The target is formylmethionine deformylase from Coriobacteriia: MIREIITDEEILSKPCDAATAADAAIADDLVETLLASDEAVCLAANQIGETKRIVAYLNEAGRPQVMYNPRVTQKLKPYTAVEACLSRDEPTAVTRYDWVRVSYEVLVDGELVERKKKIEGNAAQAVQHMIDHCEGILV

The starting design is a 74-residue minibinder: GSNDLFDFPLFFDPRNPEDIMKYFFRIVSFKLEKKGASPKEKKKVLKKMMKKMKKMLEFARKAEEKDDDDDDDQ

Computed backbone of the complex, before any changes:
């Protein structure tokens, strides 16, 4: 189901709950909503009104990828990035890391399976932005 | 939404502005093509996205000027 994008700061500022395999329908709606948009390359579940730690993004082939319960476990090469989203009229400067290791889960045959991935560059910035959404940080 | 400029996450790396613009441009173009968007529709979306990216570039340049040291001989 394609969902409306939430701009309510009360919802967006809540730290999100850990997601489980039972939340797969939320991930499906998130992917459908991401693909239906014209400009979006990533979305977090709280942007569709669900306070669960689920994010979706488009890889370089334009295919949706879903991460459950993502977190940064290592980070290197800090830089100042400029980011903008939903709750702000102006961009903001934020510290990001050009290289990150991310621990997350993927749904495989009805179960969440842990994955770890080294991510660099533009995708790393996107994932860090989405993890901030999971924390209830308004970016 | 109430502000079309920032309805969705936008990211900008001021160290490599052309690379981040190409990243978004490629992915968005690919998505629009798969959705069957006409050439006119694709141009409109990409032009709107370009304006947003230029605004982010100007913000990044302004923030860098504020934070730059004046280590010139004075």
């Amino acid at each position: 189901m394609i969902r409306e994008i939430i701009t309510d700061e009360e919802i967006l500022s809540k730290p999100c709950d850990a997601a489980t395999a039972a939340d797969a329908a939320i991930a499906d709606d998130l992917v459908e909503t991401l693909l239906a948009s014209d400009e979006a390359v990533c979305l977090a579940a709280n942007q569709i009104g669900e306070t669960k730690r689920i994010v979706a993004y488009l890889n370089e082939a334009g295919r949706p990828q879903v991460m459950y319960n993502p977190r940064v476990t290592q980070k290197l090469k800090p830089y100042t990035a400029v980011e903008a989203c939903l709750s702000r009229d102006e961009p903001t400067a934020v510290t990001r890391y050009d290289w990150v290791r991310v621990s997350y889960e993927v749904l495989v045959d009805g179960e969440l399976v842990e994955r770890k991935k080294k991510i660099e560059g533009n995708a790393a910035q996107a994932v860090q932005h989405m993890i901030d959404h999971c924390e209830g940080i308004l970016v | 939404g109430s502000n079309d400029l920032f309805d969705f996450p936008l990211f900008f790396d001021p160290r490599n502005p052309e690379d981040i613009m190409k990243y978004f441009f490629r992915i968005v173009s690919f998505k629009l093509e798969k959705k069957g968007a006409s050439p006119k529709e694709k141009k409109k979306v990409l032009k709107k996205m370009m304006k947003k990216m230029k605004k982010m570039l100007e913000f990044a340049r302004k923030a860098e000027e504020k934070d730059d040291d004046d280590d010139d001989d004075q």

The binder meets the site with a short strand and two helices. The strand runs beside the target's V82 to A84, with side chains reaching toward C42 and the helix carrying Q125 and H129. The first helix stretches from the target's N122 past L58 to the acidic loop around D38 and E39. The second faces that loop and the target's V82 and P91. All structures and outcomes here are computed predictions, and none has been measured.

## Round 1: I20N

The binder's I20, in the first helix, rests against the target's N122. In terms of binding, I20N is predicted to make the binder far superior to the starting design. N20 hydrogen-bonds to N122, and the binder's Y23 and F24 gain contacts nearby. An amide probably suits this polar partner better than a hydrocarbon does. The variant becomes the running best.

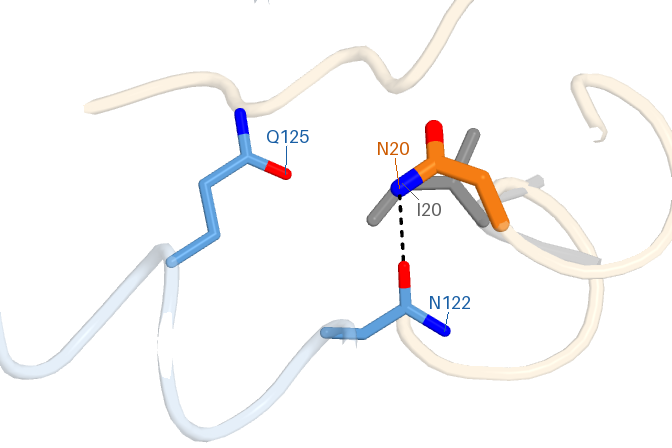
I20N beside the target's N122 and Q125, with the old side chain gray, the new one orange and target residues blue. Throughout, dashed lines are the polar contacts of just the one model drawn; only those that persist from model to model count as bonds in the text.

## Round 2: K31F and K35R

Both binder lysines sit in the first helix. K31 hydrogen-bonds to the target's backbone at L34, S37 and A40, while K35 bonds to the backbone at A36 and S37 and forms a salt bridge with D38. For binding, the pair is predicted to be strongly detrimental, and no reliable pose emerges. Phenylalanine cannot donate lysine's hydrogen bonds, a plausible cause, though neither change is tested alone. Both are dropped.

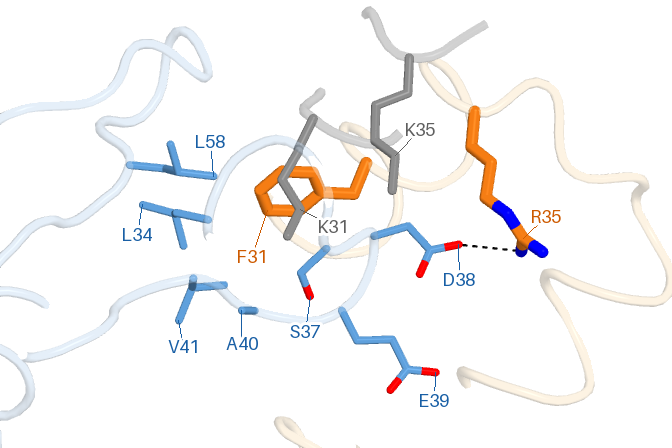
K31F and K35R near the target's L34, S37, D38 and A40.

## Round 3: F24R

The binder's F24, in the first helix, lies against the target's V41 and N122. F24R is a large predicted loss for binding and is discarded. The variant cannot be placed with confidence, perhaps because a charged group is poorly accommodated where a ring covered nonpolar V41.

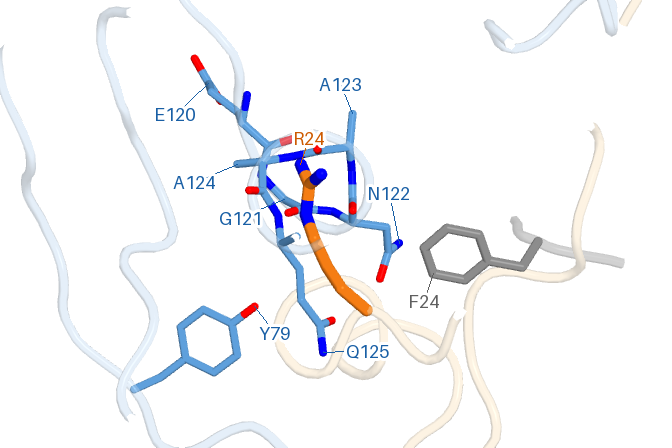
F24R laid onto the earlier design's pose, near the target's N122, A123 and Q125.

## Round 4: R15M and K35I

The binder's R15, in the loop after the strand, touches the target's Y79 and forms a salt bridge with D98. K35 pairs with the target's D38 and the neighboring backbone. Together the changes are predicted to destabilize the complex severely, leaving its arrangement uncertain. Each removes a positive partner for an aspartate, so either or both could be responsible. Neither is kept.

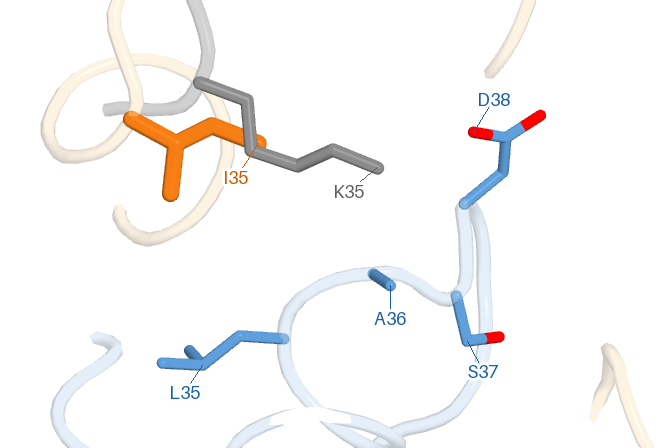
K35I beside the target's L35, A36, S37 and D38.

## Round 5: L10A and F59I

The binder's L10 makes a backbone hydrogen bond from the strand to the target's A84. F59, in the second helix, covers the target's V82, P91, T92 and A93. The variant's affinity is estimated to be lower than that of the running best, which stays. A10 only grazes the target, and I59 reaches just V82 and P91. Weaker strand pairing and reduced coverage may both contribute.

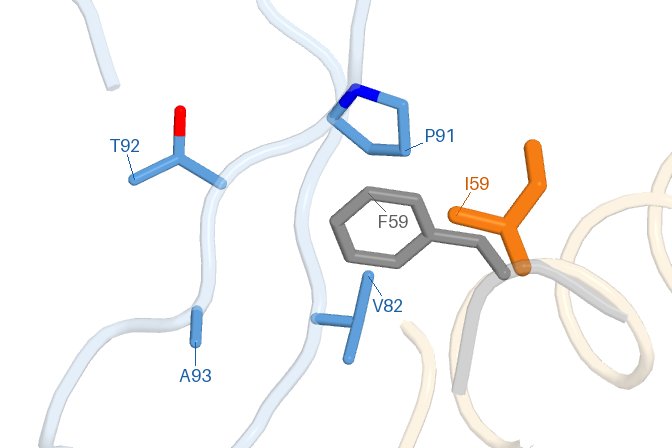
F59I with the target's V82, P91, T92 and A93.

## Round 6: D13N

The binder's D13 sits just past the strand, touching the target's Y79. In this binder, D13N is predicted to reduce binding and is not adopted. N13 still touches Y79, so the local contact does not explain the result. Farther away, the binder's F6 loses its backbone bond to the target's L86, which may signal a small shift in fit.

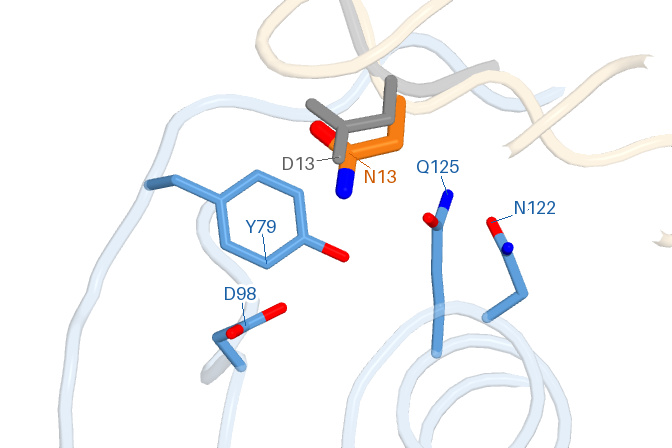
D13N near the target's Y79 and D98.

## Round 7: L32A

The binder's L32, in the first helix, leans on the target's D38. In terms of binding, L32A is expected to make the binder far inferior to the running best. A32 has no lasting contact with the target, and the binder's Y23, F24 and I27 each lose a contact. Leucine's bulk may help seat the whole helix, so it stays.

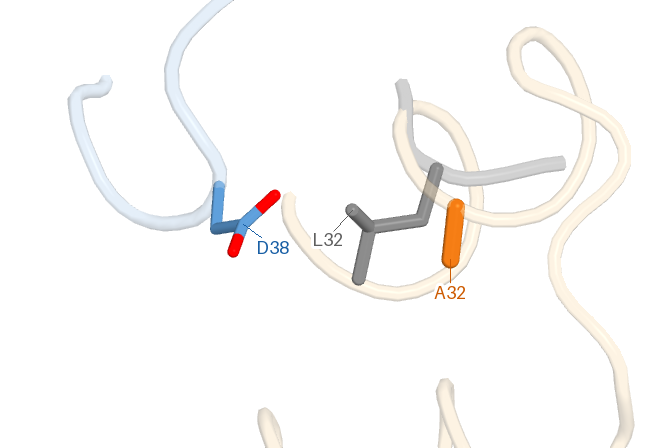
L32A opposite the target's D38.

## Round 8: I27Y

The binder's I27, midway along the first helix, fits against the target's L58, N59 and E60. For binding, I27Y is predicted to be highly detrimental and is set aside. No dependable pose is found. A long, rigid ring may simply be too large for the space isoleucine fills.

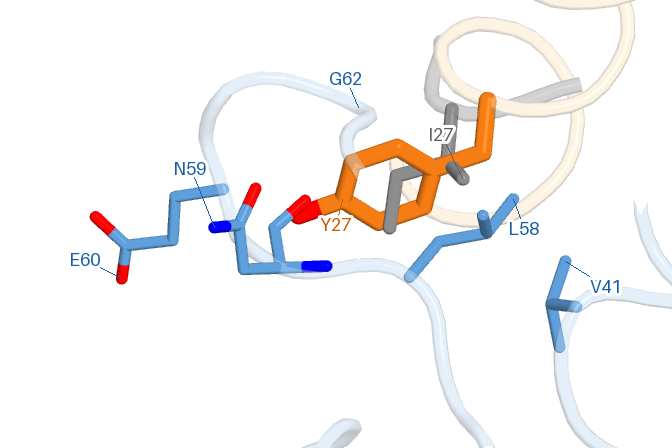
I27Y among the target's V41, L58, N59 and E60.

## Round 9: F12L

The binder's F12, on the strand, lies against the target's V82, and its backbone hydrogen-bonds to V82 and Q125. F12L is a predicted gain for binding and joins N20 in the running best. L12 keeps the same contacts, so they do not account for the improvement. Leucine might fit more easily while the backbone does the hydrogen bonding.

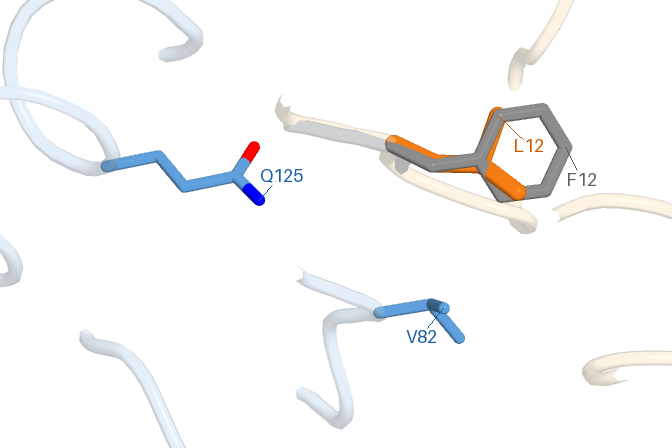
F12L beside the target's V82 and Q125.

## Round 10: R15I and K55I

The binder's R15 engages the target's Y79 and D98, whereas K55, in the second helix, has no regular target partner. The modelled outcome is a greatly destabilized complex, and both changes are dropped. Neither isoleucine holds a contact with the target. The missing salt bridge is the visible loss, but K55I could also matter through the binder's own structure.

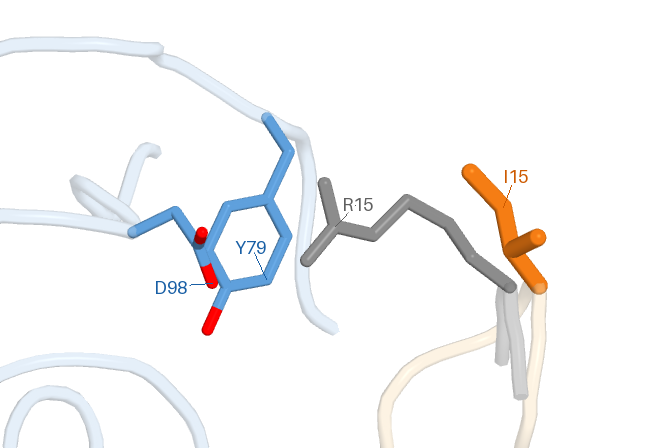
R15I near the target's Y79 and D98.

## Round 11: F59Y

The ring of the binder's F59 spans the target's V82, P91, T92 and A93. The F59Y variant's affinity is estimated to be close to that of the running best. Y59 covers the same residues, suggesting that the ring does the work and the hydroxyl adds little. F59 is retained.

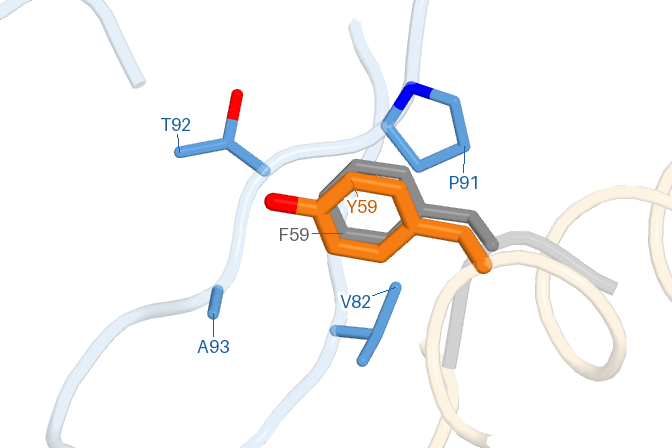
F59Y against the target's V82, P91, T92 and A93.

## Round 12: R15V

Here the binder's R15, partner of the target's Y79 and D98, changes alone. In this binder, R15V is predicted to reduce binding. V15 stays in touch with neither residue. This isolates a cost at position 15, probably because a short, neutral side chain lacks both the reach and the charge to pair with D98. Arginine stays.

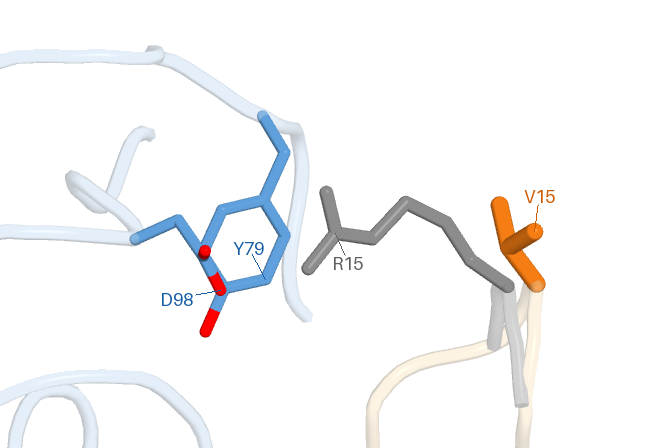
R15V with the target's Y79 and D98.

## Round 13: F11N

From the strand, the binder's F11 nestles among the target's V41, C42, E83, Q125, A126 and H129. In terms of predicted binding, F11N leaves the binder far inferior to the running best and is rejected. N11 makes no persistent contact, the pose shifts, and the binder's F6 and F8 lose contacts too. The ring appears to be an anchor that a small polar amide cannot replace.

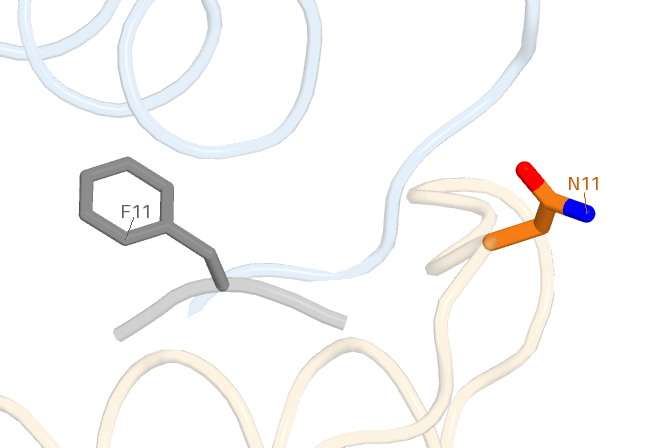
F11N with the old binder laid onto the new pose, and no target residue close enough to be drawn.

## Round 14: R15F and L32A

These changes replace the binder's R15, which meets the target's Y79 and D98, and L32, which meets D38. For binding, the combination is computed to be strongly detrimental, and it yields no trustworthy pose. L32A alone was already very costly in round 7, so this says little about phenylalanine at position 15. Neither is carried forward.

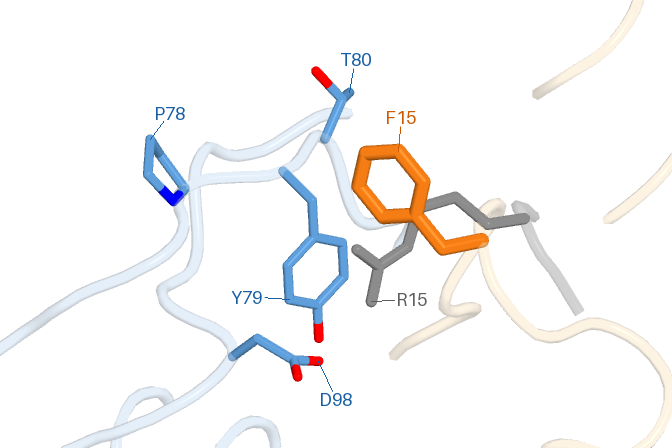
R15F laid onto the earlier design's pose, near the target's Y79 and D98.

## Round 15: Y23N

The binder's Y23, in the first helix, bridges the target's E60, N122 and A123. Y23N is a large predicted loss for binding, so tyrosine remains. N23 merely brushes N122. Although asparagine helped at position 20, this position seems to need a larger side chain to span separate stretches of the target.

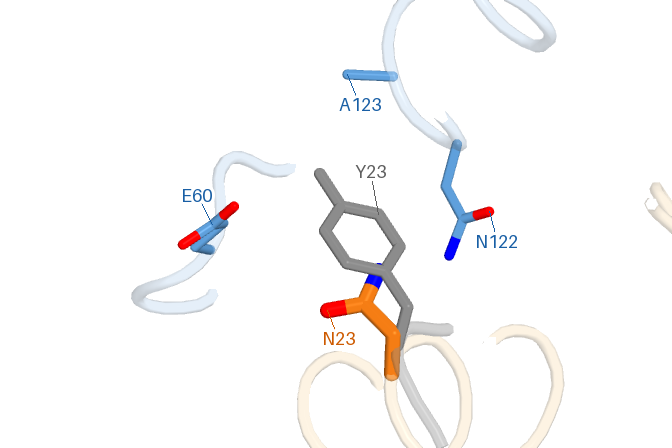
Y23N between the target's E60, N122 and A123.

## Round 16: F8L and I27V

The binder's F8, in the loop before the strand, contacts the target's I5, S37, A40 and L43, while I27 contacts L58, N59 and E60. The pair is predicted to destabilize the complex and is not kept. L8 retains only I5 and A40, and V27 only L58. Both smaller side chains probably underfill their sites, though their costs cannot be separated.

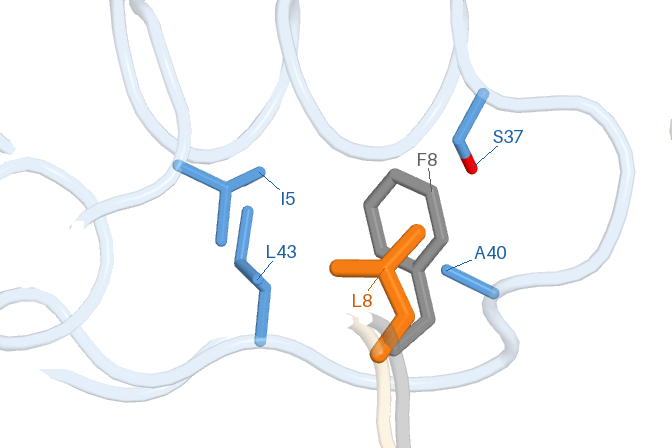
F8L among the target's I5, S37, A40 and L43.

## Round 17: F30I and M56L

The binder's F30, in the first helix, touches the target's E60 and A61. M56, in the second, lies on the target's V82, E83, A84 and P91. The variant's affinity is estimated to be higher than that of the running best, and both changes are carried forward. I30 keeps A61, and L56 keeps all but A84. Losing contacts does not explain a gain, and neither change can be credited alone.

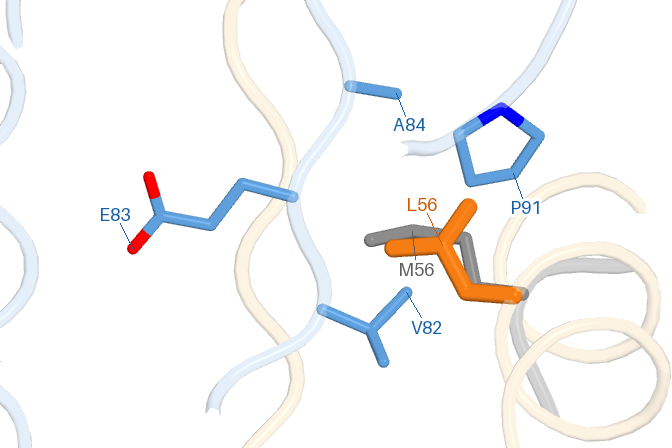
M56L against the target's V82, E83, A84 and P91.

## Round 18: K48R

The binder's K48, in the second helix, only just reaches the target's E39. In this binder, K48R is not predicted to alter binding appreciably, so lysine stays. R48 does form salt bridges with the target's D38 and E39. These may add little because the binder's K35 and K52 already pair with those acids.

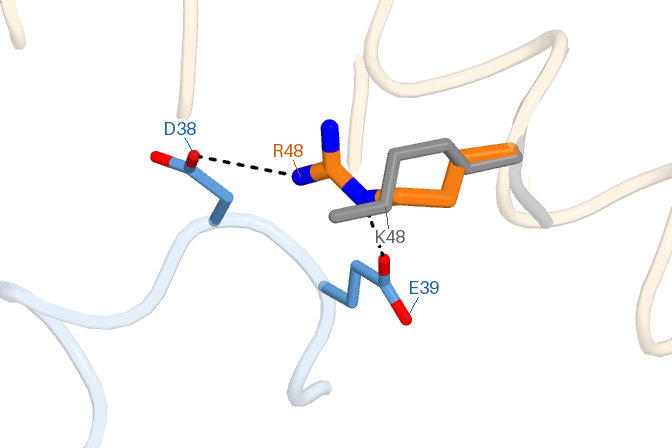
K48R beside the target's D38 and E39.

## The final design

The best design overall comes from round 17 and carries F12L, I20N, F30I and M56L. It is predicted to bind far better than the starting design, with a confidently modelled interface.

Its sequence is: GSNDLFDFPLFLDPRNPEDNMKYFFRIVSIKLEKKGASPKEKKKVLKKMMKKMKKLLEFARKAEEKDDDDDDDQ

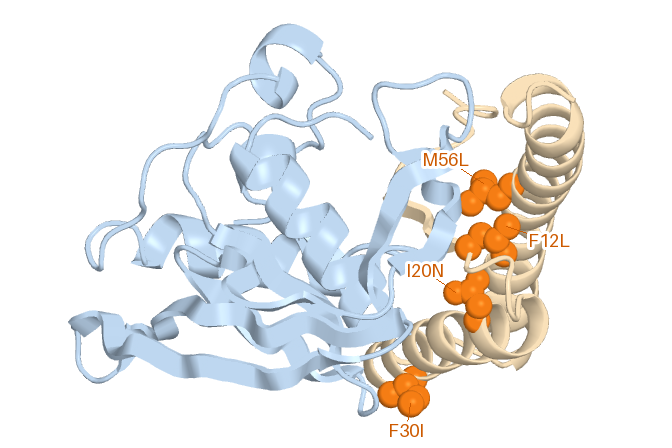
The whole final complex, with the target pale blue, the binder pale orange and side chains that differ from the start as orange spheres.

## What the target wants

The predictions favor a binder strand that pairs with the target's V82 and A84, anchored by the ring of F11 near C42 and H129, with leucine preferred over phenylalanine at position 12. In the following loop, they favor keeping D13 and using R15 to reach the target's D98.

In the binder's first helix, the preferred pattern is polar N20 facing the target's N122, aromatic Y23 and F24, isoleucine at 27 and leucine at 32. K31 and K35 suit the backbone oxygens and acidic loop around the target's D38, and F8 fills the patch by I5 and L43, although these were only changed in pairs. Binder position 59 accepts phenylalanine or tyrosine, and I30 and L56 are favored together.

The predictions argue against shrinking binder residues 11, 23 or 32, placing arginine at 24 or tyrosine at 27, and trading R15 for a nonpolar residue. Extra contacts are no guarantee either, since the salt bridges added at position 48 bring no clear predicted gain.